# Nanobody design against a bacterial DUF4878 domain-containing protein

Target sequence: MAIFMNKKTLFLILAFTFLVSSCGGRLPSTTRSQHLIQHYFKKYAKKYPETIYGQNKLKKVEIENREEIRKHFVSVEAYIVLEDGNLRKIYATLEKKSLGWKFFSWEDATGL

Starting nanobody, numbered sequentially along the chain: EVQLVESGGGLVQAGGSLRLSCVASGITIRNNALAWYRQPPGNERDWVATIFRKMIFYADSVKGRFTVSRDNAKNTLYLQMNSLEPEDTATYYCWDQSNRIWGQGTLVTVSS

This is the structural model for those sequences.
């Protein structure tokens, strides 16, 4: 019991720190998030025509969740449908800059 | 062992309606990405609609006329087709993207 009291205390401290960090900043609207994703993928398709995104343009975007991951950074869980009907799951990271939200990074999470 | 079986196809006059069913066995479809595709005679298979959880997507050619739905208790995917046109003539297939399984298809013929 005593040996593992430090691990329980550390876990509670980490959980508290995580919760405090998660309570920062405003979230981007679903409409703004959709627009940023759509705009990014239009450029991505032109730059990488040999990918599935270049061969089958993005047709629809639905925002499933938005979660602040650190100050001024939001993870957006989104589902997109490509032109051929392929449904893709993505996580897009948006960054709040002085003039608004910008697209920062993304990953394809389909099949996870 | 896993099967998708479509039914409800047939001959219908332009302006009419049909309801297609796709009964799944060997899997539970509740959380799967499910879709309808159609293959017109002599043409490639075209995407029609996708349902995943509460998200529903339609191809532009059928939006407003077709409705996809799911009955989880019956493990069945539906396609309600209204205001049918001769260009809707095709073999209709259900597709489970999560398991990558096709149904065998059901023929819909729309006469003028």
């Amino acid at each position: 019991m005593a040996i593992f009291m430090n691990k329980k205390t550390l876990f509670l401290i980490l959980a508290f720190t995580f919760l405090v960090s998660s309570c920062g900043g405003r979230l981007p609207s679903t409409t703004r998030s959709q627009h940023l994703i759509q705009h990014y993928f239009k450029k991505y398709a032109k730059k990488y025509p040999e990918t599935i995104y270049g061969q089958n343009k993005l047709k629809k975007v639905e925002i499933e969740n938005r979660e602040e991951i650190r100050k001024h950074f939001v993870s957006v869980e989104a589902y997109i449908v490509l032109e051929d009907g392929n449904l893709r799951k993505i996580y897009a990271t948006l960054e709040k800059k002085s003039l608004g939200w910008k697209f920062f990074s993304w990953e394809d999470a389909t099949g996870l | 062992e896993v099967q998708l079986v479509e039914s409800g196809g047939g001959l219908v006059q332009a302006g009419g309606s049909l309801r297609l069913s796709c009964v799944a066995s060997g899997i539970t479809i509740r959380n799967n990405a499910l879709a309808w595709y159609r293959q017109p005679p002599g043409n490639e298979r075209d995407w029609v609609a996708t349902i995943f959880r509460k998200m529903i997507f339609y191809a532009d050619s059928v939006k407003g006329r077709f409705t996809v739905s799911r009955d989880n208790a019956k493990n069945t995917l539906y396609l309600q087709m209204n205001s049918l046109e001769p260009e809707d003539t095709a073999t209709y297939y259900c597709w489970d993207q999560s398991n990558r399984i096709w149904g065998q298809g059901t023929l819909v013929t729309v006469s003028s």

All structures and binding effects here come from computation, not from experiment.

## 1. M55F and Y58F

These two CDR2 swaps are predicted to strengthen binding, and the candidate becomes the working design. F55 keeps methionine's contacts with target E62 and Y79 and also reaches E64, while position 58 loses a faint contact with target K60. The broader ring at 55 may cover the strand surface better, but the swaps are not tested separately.

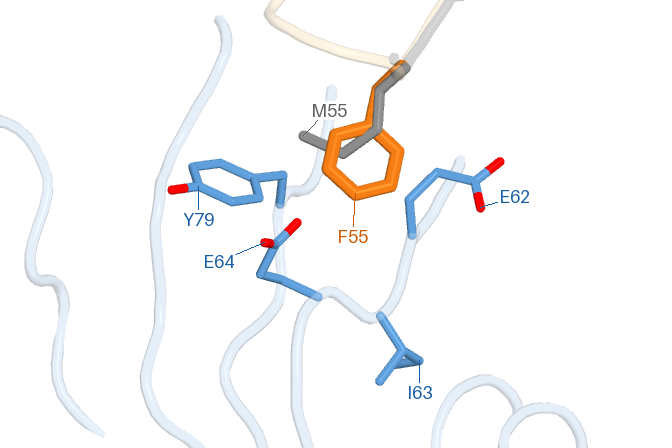
M55F near target E62, E64 and Y79, with the old side chain gray, the new one orange and target residues blue. These views use one predicted model apiece and draw its polar contacts as dashes; the discussion ignores those that don't recur across predictions.

## 2. F52L and F55M

With F52L and F55M in CDR2, the modelled interaction is essentially unchanged, so the working design stays. L52 meets target Y79 and L87 as phenylalanine does, suggesting that an aliphatic side chain can serve here. M55 gives up target E64, and binder F57 loses touch with target L87.

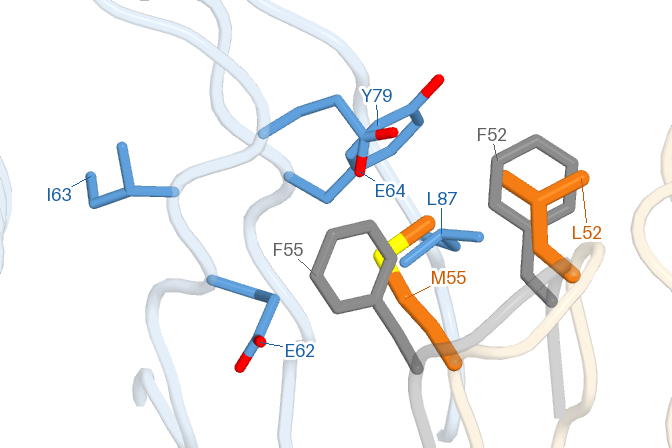
F52L and F55M beside target E62, E64, Y79 and L87.

## 3. Q97L

Q97L, in CDR3, is predicted to weaken binding sharply and is dropped. Glutamine hydrogen-bonds to target N86 and the backbone of L87, and also rests against L87. With leucine, the complex cannot be modelled reliably. Its side chain cannot form hydrogen bonds, a likely reason for the loss.

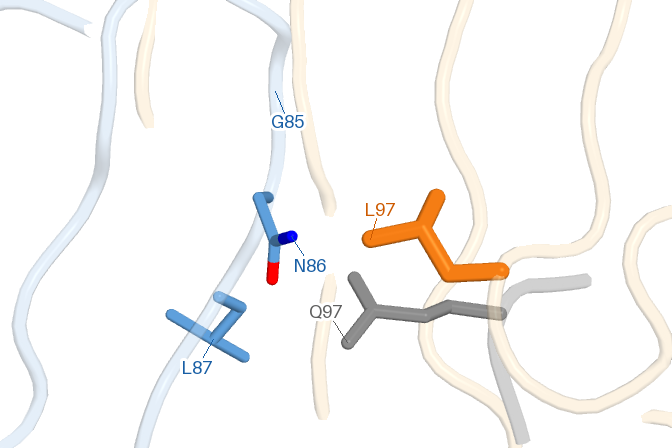
Q97L next to target G85, N86 and L87.

## 4. Q97R

When the same position takes Q97R, the modelled interaction gets much weaker, again with no dependable binding geometry. Arginine is longer than glutamine, positively charged, and donates hydrogen bonds without accepting them. Both results suggest that target N86 and L87 favor an amide of glutamine's reach, so Q97 stays.

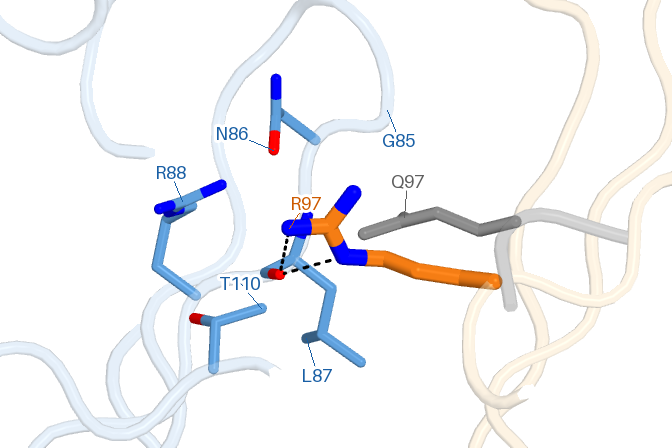
Q97R with target N86, L87 and R88.

## 5. F52W and R53V

The CDR2 pair F52W and R53V brings a large predicted loss of binding and is set aside. In the working design, F52 lies against target Y79 and L87, and R53 hydrogen-bonds to Y79. The candidate's placement is too uncertain to assign contacts. Tryptophan may be too bulky, or valine's lack of a polar group may matter.

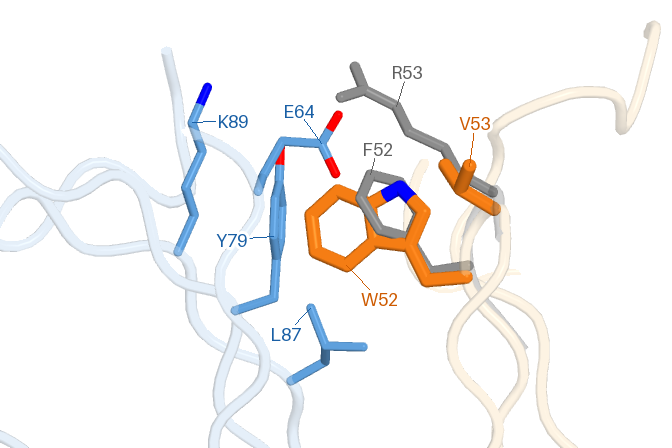
F52W and R53V near target E64, Y79 and L87.

## 6. F55W and F57L

Combining F55W with F57L in CDR2 makes the modelled interaction weaker, and neither is kept. W55 holds target E62 but trades E64 and Y79 for K60, V61 and V81. F57 spans target K60, E62, V81 and L87, whereas L57 retains only V81, which binder W47 no longer reaches. The larger ring seems to move into its neighbor's space, leaving Y79 and L87 less covered.

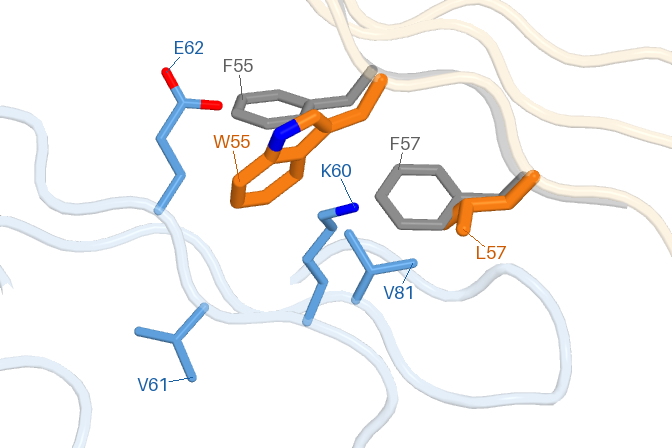
F55W and F57L by target K60, V61, E62 and V81, with the old binder overlaid on the new pose.

## 7. T50N

The CDR2 swap T50N is predicted to weaken binding, so threonine stays. T50 only grazes target G85, while N50 hydrogen-bonds to its backbone. That gain does not explain the result, though placing a more polar group near target V81 and L87 could carry a desolvation cost.

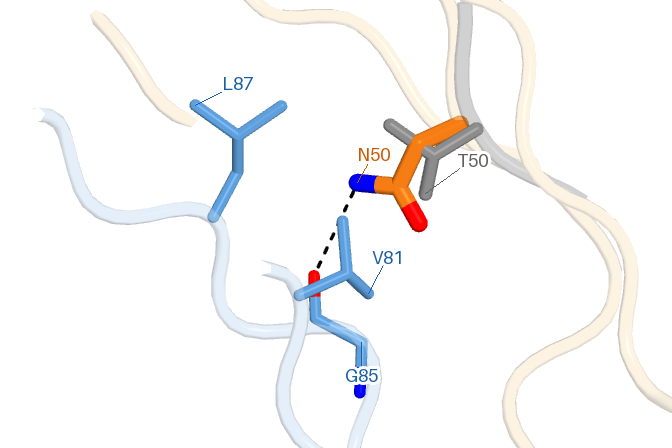
T50N among target V81, G85 and L87.

## 8. R53N, F55H and F57H

Together, R53N, F55H and F57H leave predicted binding about level, and the working design stands. N53 preserves the hydrogen bond to target Y79. Both histidines hydrogen-bond to target E62, and H55 also to E64, but position 57 loses K60 and L87.

Elsewhere in the binder, T50 gains target G85 and L87 and F52 gains T110, while W47 loses V81 and Q97 no longer rests against L87. New polar bonds in CDR2 may roughly offset lost nonpolar contact.

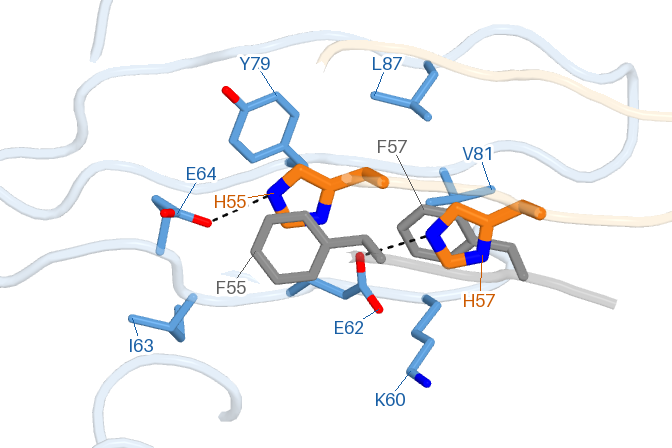
F55H and F57H facing target K60, E62, E64, Y79 and V81.

## 9. S98N

S98N in CDR3 makes no appreciable difference to the modelled interaction and is not adopted. Neither side chain engages the target consistently, which fits the outcome. Binder R53 loses its hydrogen bond to target Y79 at no evident cost.

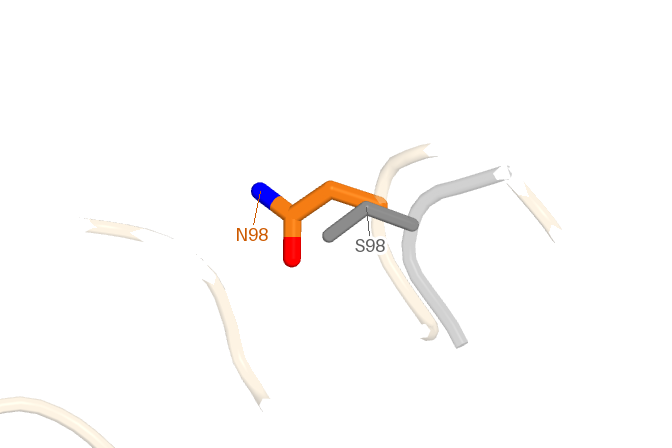
S98N, with no target residue close enough to show.

## 10. L34M and S98N

Pairing L34M in CDR1 with S98N makes the modelled interaction stronger, and both enter the working design. Neither position has a lasting target contact, but binder A33 now meets target L87 and T50 hydrogen-bonds to the G85 backbone. Since S98N alone is neutral, L34M or the combination appears responsible. Position 34 usually faces the nanobody core, so methionine may adjust how nearby residues sit.

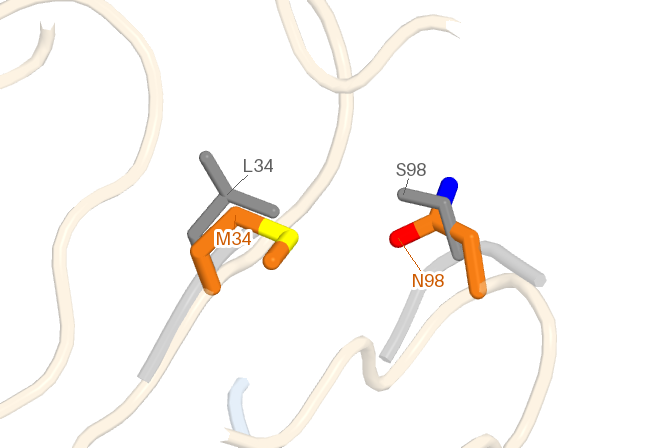
L34M and S98N, with no target residue nearby.

## 11. F52I

F52I in CDR2 is predicted to strengthen binding and is carried forward. Isoleucine touches the same target residues, Y79 and L87. The new A33 and T50 contacts disappear, as does a close approach between binder K63 and target K60. Relief of that like-charge pairing may help, but the contacts give no clear explanation.

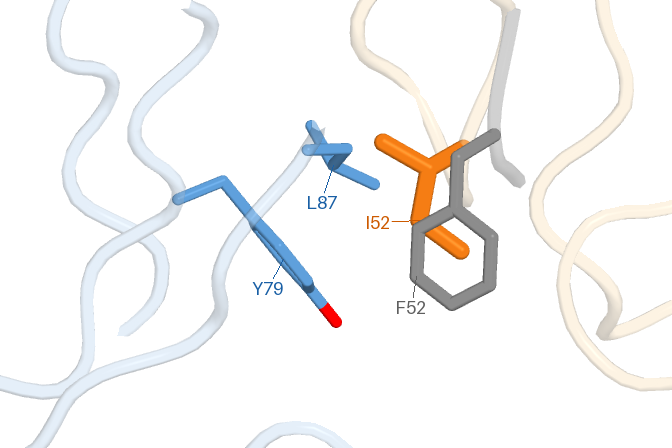
F52I against target Y79 and L87.

## 12. R53G, F55L and F58Y

Predicted binding weakens greatly with the CDR2 swaps R53G, F55L and F58Y, which are discarded. Glycine removes R53's salt bridge to target E64 and its contact with Y79. L55 keeps target E62 and Y79 but also misses E64, while position 58 only brushes K59 either way. Losing these contacts and making the loop more flexible could both contribute.

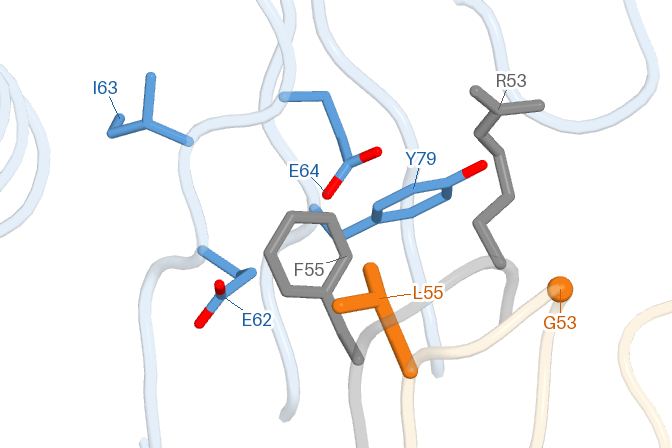
R53G and F55L near target E62, E64 and Y79.

## 13. I52F and F55A

With I52F and F55A, the modelled interaction gets far weaker, and the working design is retained. Position 52 still meets target Y79 and L87, but A55 loses E62 and E64 and scarcely reaches Y79. Binder R53 also loses its salt bridge to E64. Added contacts from binder T50 to target L87 and Q97 to N86 do not compensate. Earlier working designs tolerate F52, so removing the ring at 55 is the likelier main cause.

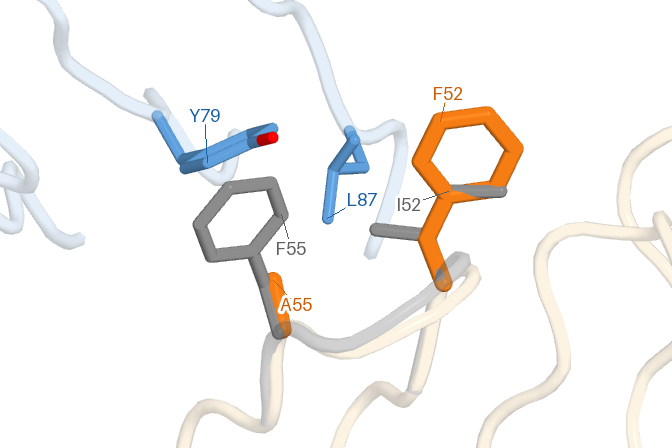
I52F and F55A by target Y79 and L87, with the old binder overlaid on the new pose.

## 14. A33V, F57I and W95Y

A33V, F57I and W95Y, one in each CDR, are predicted to strengthen binding, and all join the working design. V33 sits against target L87, which alanine hardly reaches. I57 keeps target K60 and V81 and exchanges E62 and L87 for K59. Position 95 stays clear of the target.

Binder T50 gains target L87 and the G85 backbone bond, and F55 shifts from E64 to K60. W47 loses V81, and R53 loses its salt bridge. Fuller nonpolar coverage of L87 by positions 33 and 50 is a plausible benefit, though no swap is isolated.

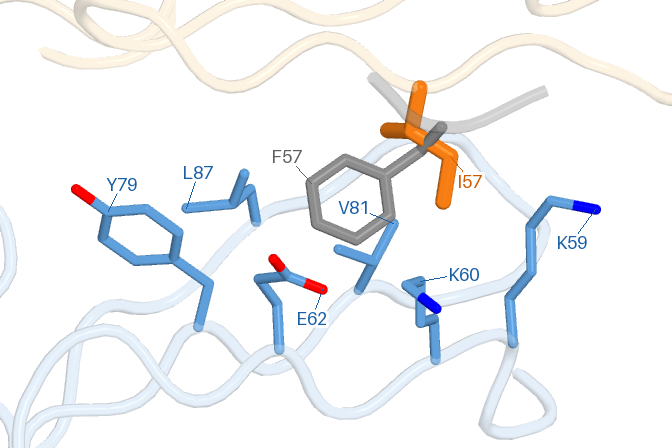
F57I with target K59, K60, E62, V81 and L87.

## 15. V33G and N98G

The modelled interaction gets weaker with V33G and N98G, so both are left out. G33 has almost no contact with target L87, and G98 loses a marginal one with G111. Binder T50 also lets go of G85 and L87. W47, R53 and F55 regain target V81, Y79 and E64, respectively, with F55 losing K60. The pattern supports the value of covering L87, although two glycines may also loosen the loops.

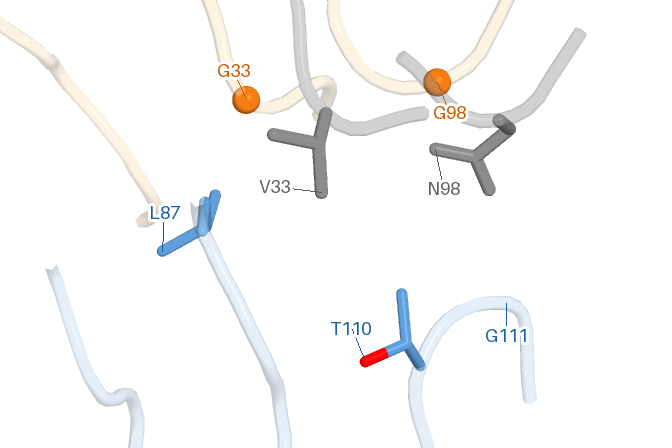
V33G and N98G near target L87, T110 and G111.

## 16. I52Y

Predicted binding strengthens with I52Y in CDR2, and this candidate becomes the working design. Tyrosine contacts target Y79 and L87, just as isoleucine does. Its ring may fit them more closely while its hydroxyl stays exposed to water, but no new contact accounts for the gain.

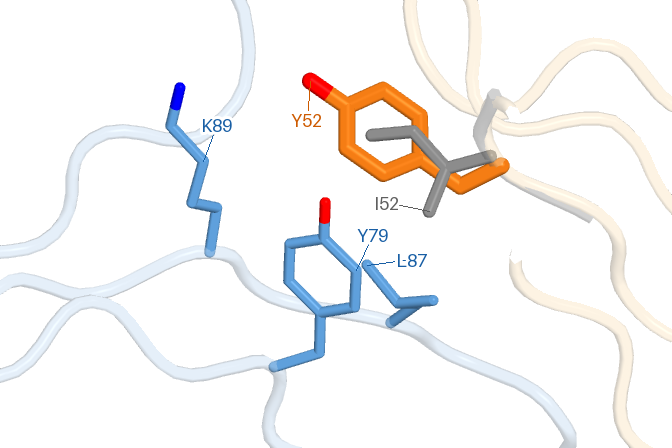
I52Y beside target Y79, L87 and K89.

## 17. Y52H

Y52H is predicted to weaken binding substantially, so tyrosine stays. The target partners are still Y79 and L87, and their identity alone cannot explain the drop. Histidine's smaller, more polar ring probably suits this hydrophobic patch less well than phenylalanine, leucine, isoleucine or tyrosine.

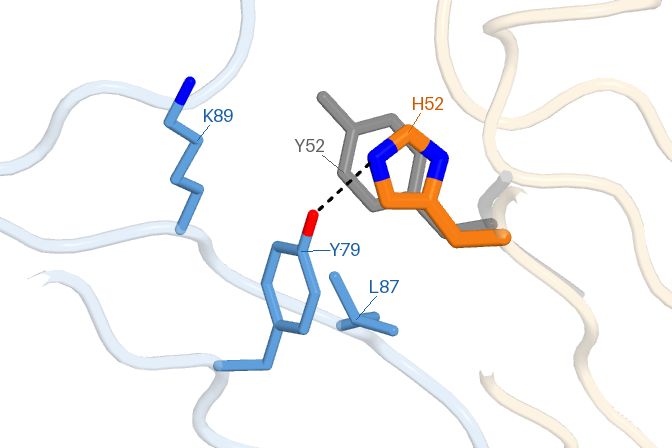
Y52H beside target Y79, L87 and K89.

## The final design and what the target favors

The best design is candidate 16, which carries A33V, L34M, F52Y, M55F, F57I, Y58F, W95Y and S98N. Its interface is modelled with confidence, and its predicted binding is much stronger than at the start.

Final sequence: EVQLVESGGGLVQAGGSLRLSCVASGITIRNNVMAWYRQPPGNERDWVATIYRKFIIFADSVKGRFTVSRDNAKNTLYLQMNSLEPEDTATYYCYDQNNRIWGQGTLVTVSS

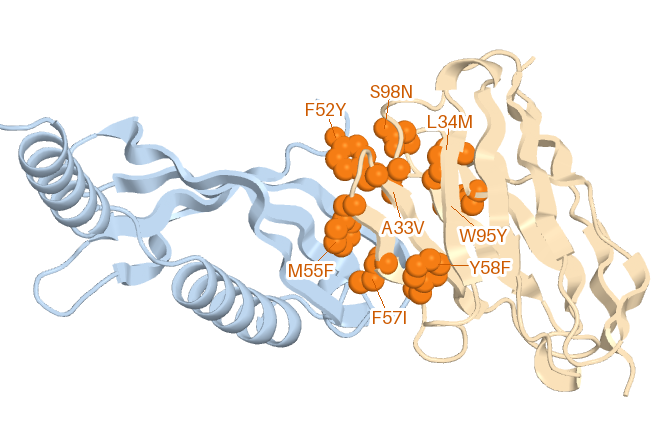
The final complex, with the target pale blue, the binder pale orange and side chains changed from the start as orange spheres.

The predictions favor hydrophobic coverage of target Y79, V81 and L87. Binder Y52 covers Y79 and L87, with V33 and T50 also against L87. F55 spans all three, plus K60 and E62, and I57 adjoins K59, K60 and V81. Histidines at 55 and 57 are tolerated alongside N53, perhaps because they bond to the target's glutamates. Away from the interface, M34 appears helpful in combination with N98.

The models also favor keeping glutamine at 97, bonded to target N86 and the L87 backbone. Binder T50 bonds to the G85 backbone. In the framework, Y37 bonds to the D84 backbone, W47 rests against K59, D84 and G85, and D60 forms a salt bridge with K59, though these three positions are never varied. R53 ends up near the like charge of target K89, so its original salt bridge appears dispensable.

The predictions argue against leucine or arginine at 97, histidine at 52 and asparagine at 50. They also disfavor candidates with tryptophan at 52 or 55, alanine at 55, or glycine at 33 or 53, although each of those is tested only alongside other swaps.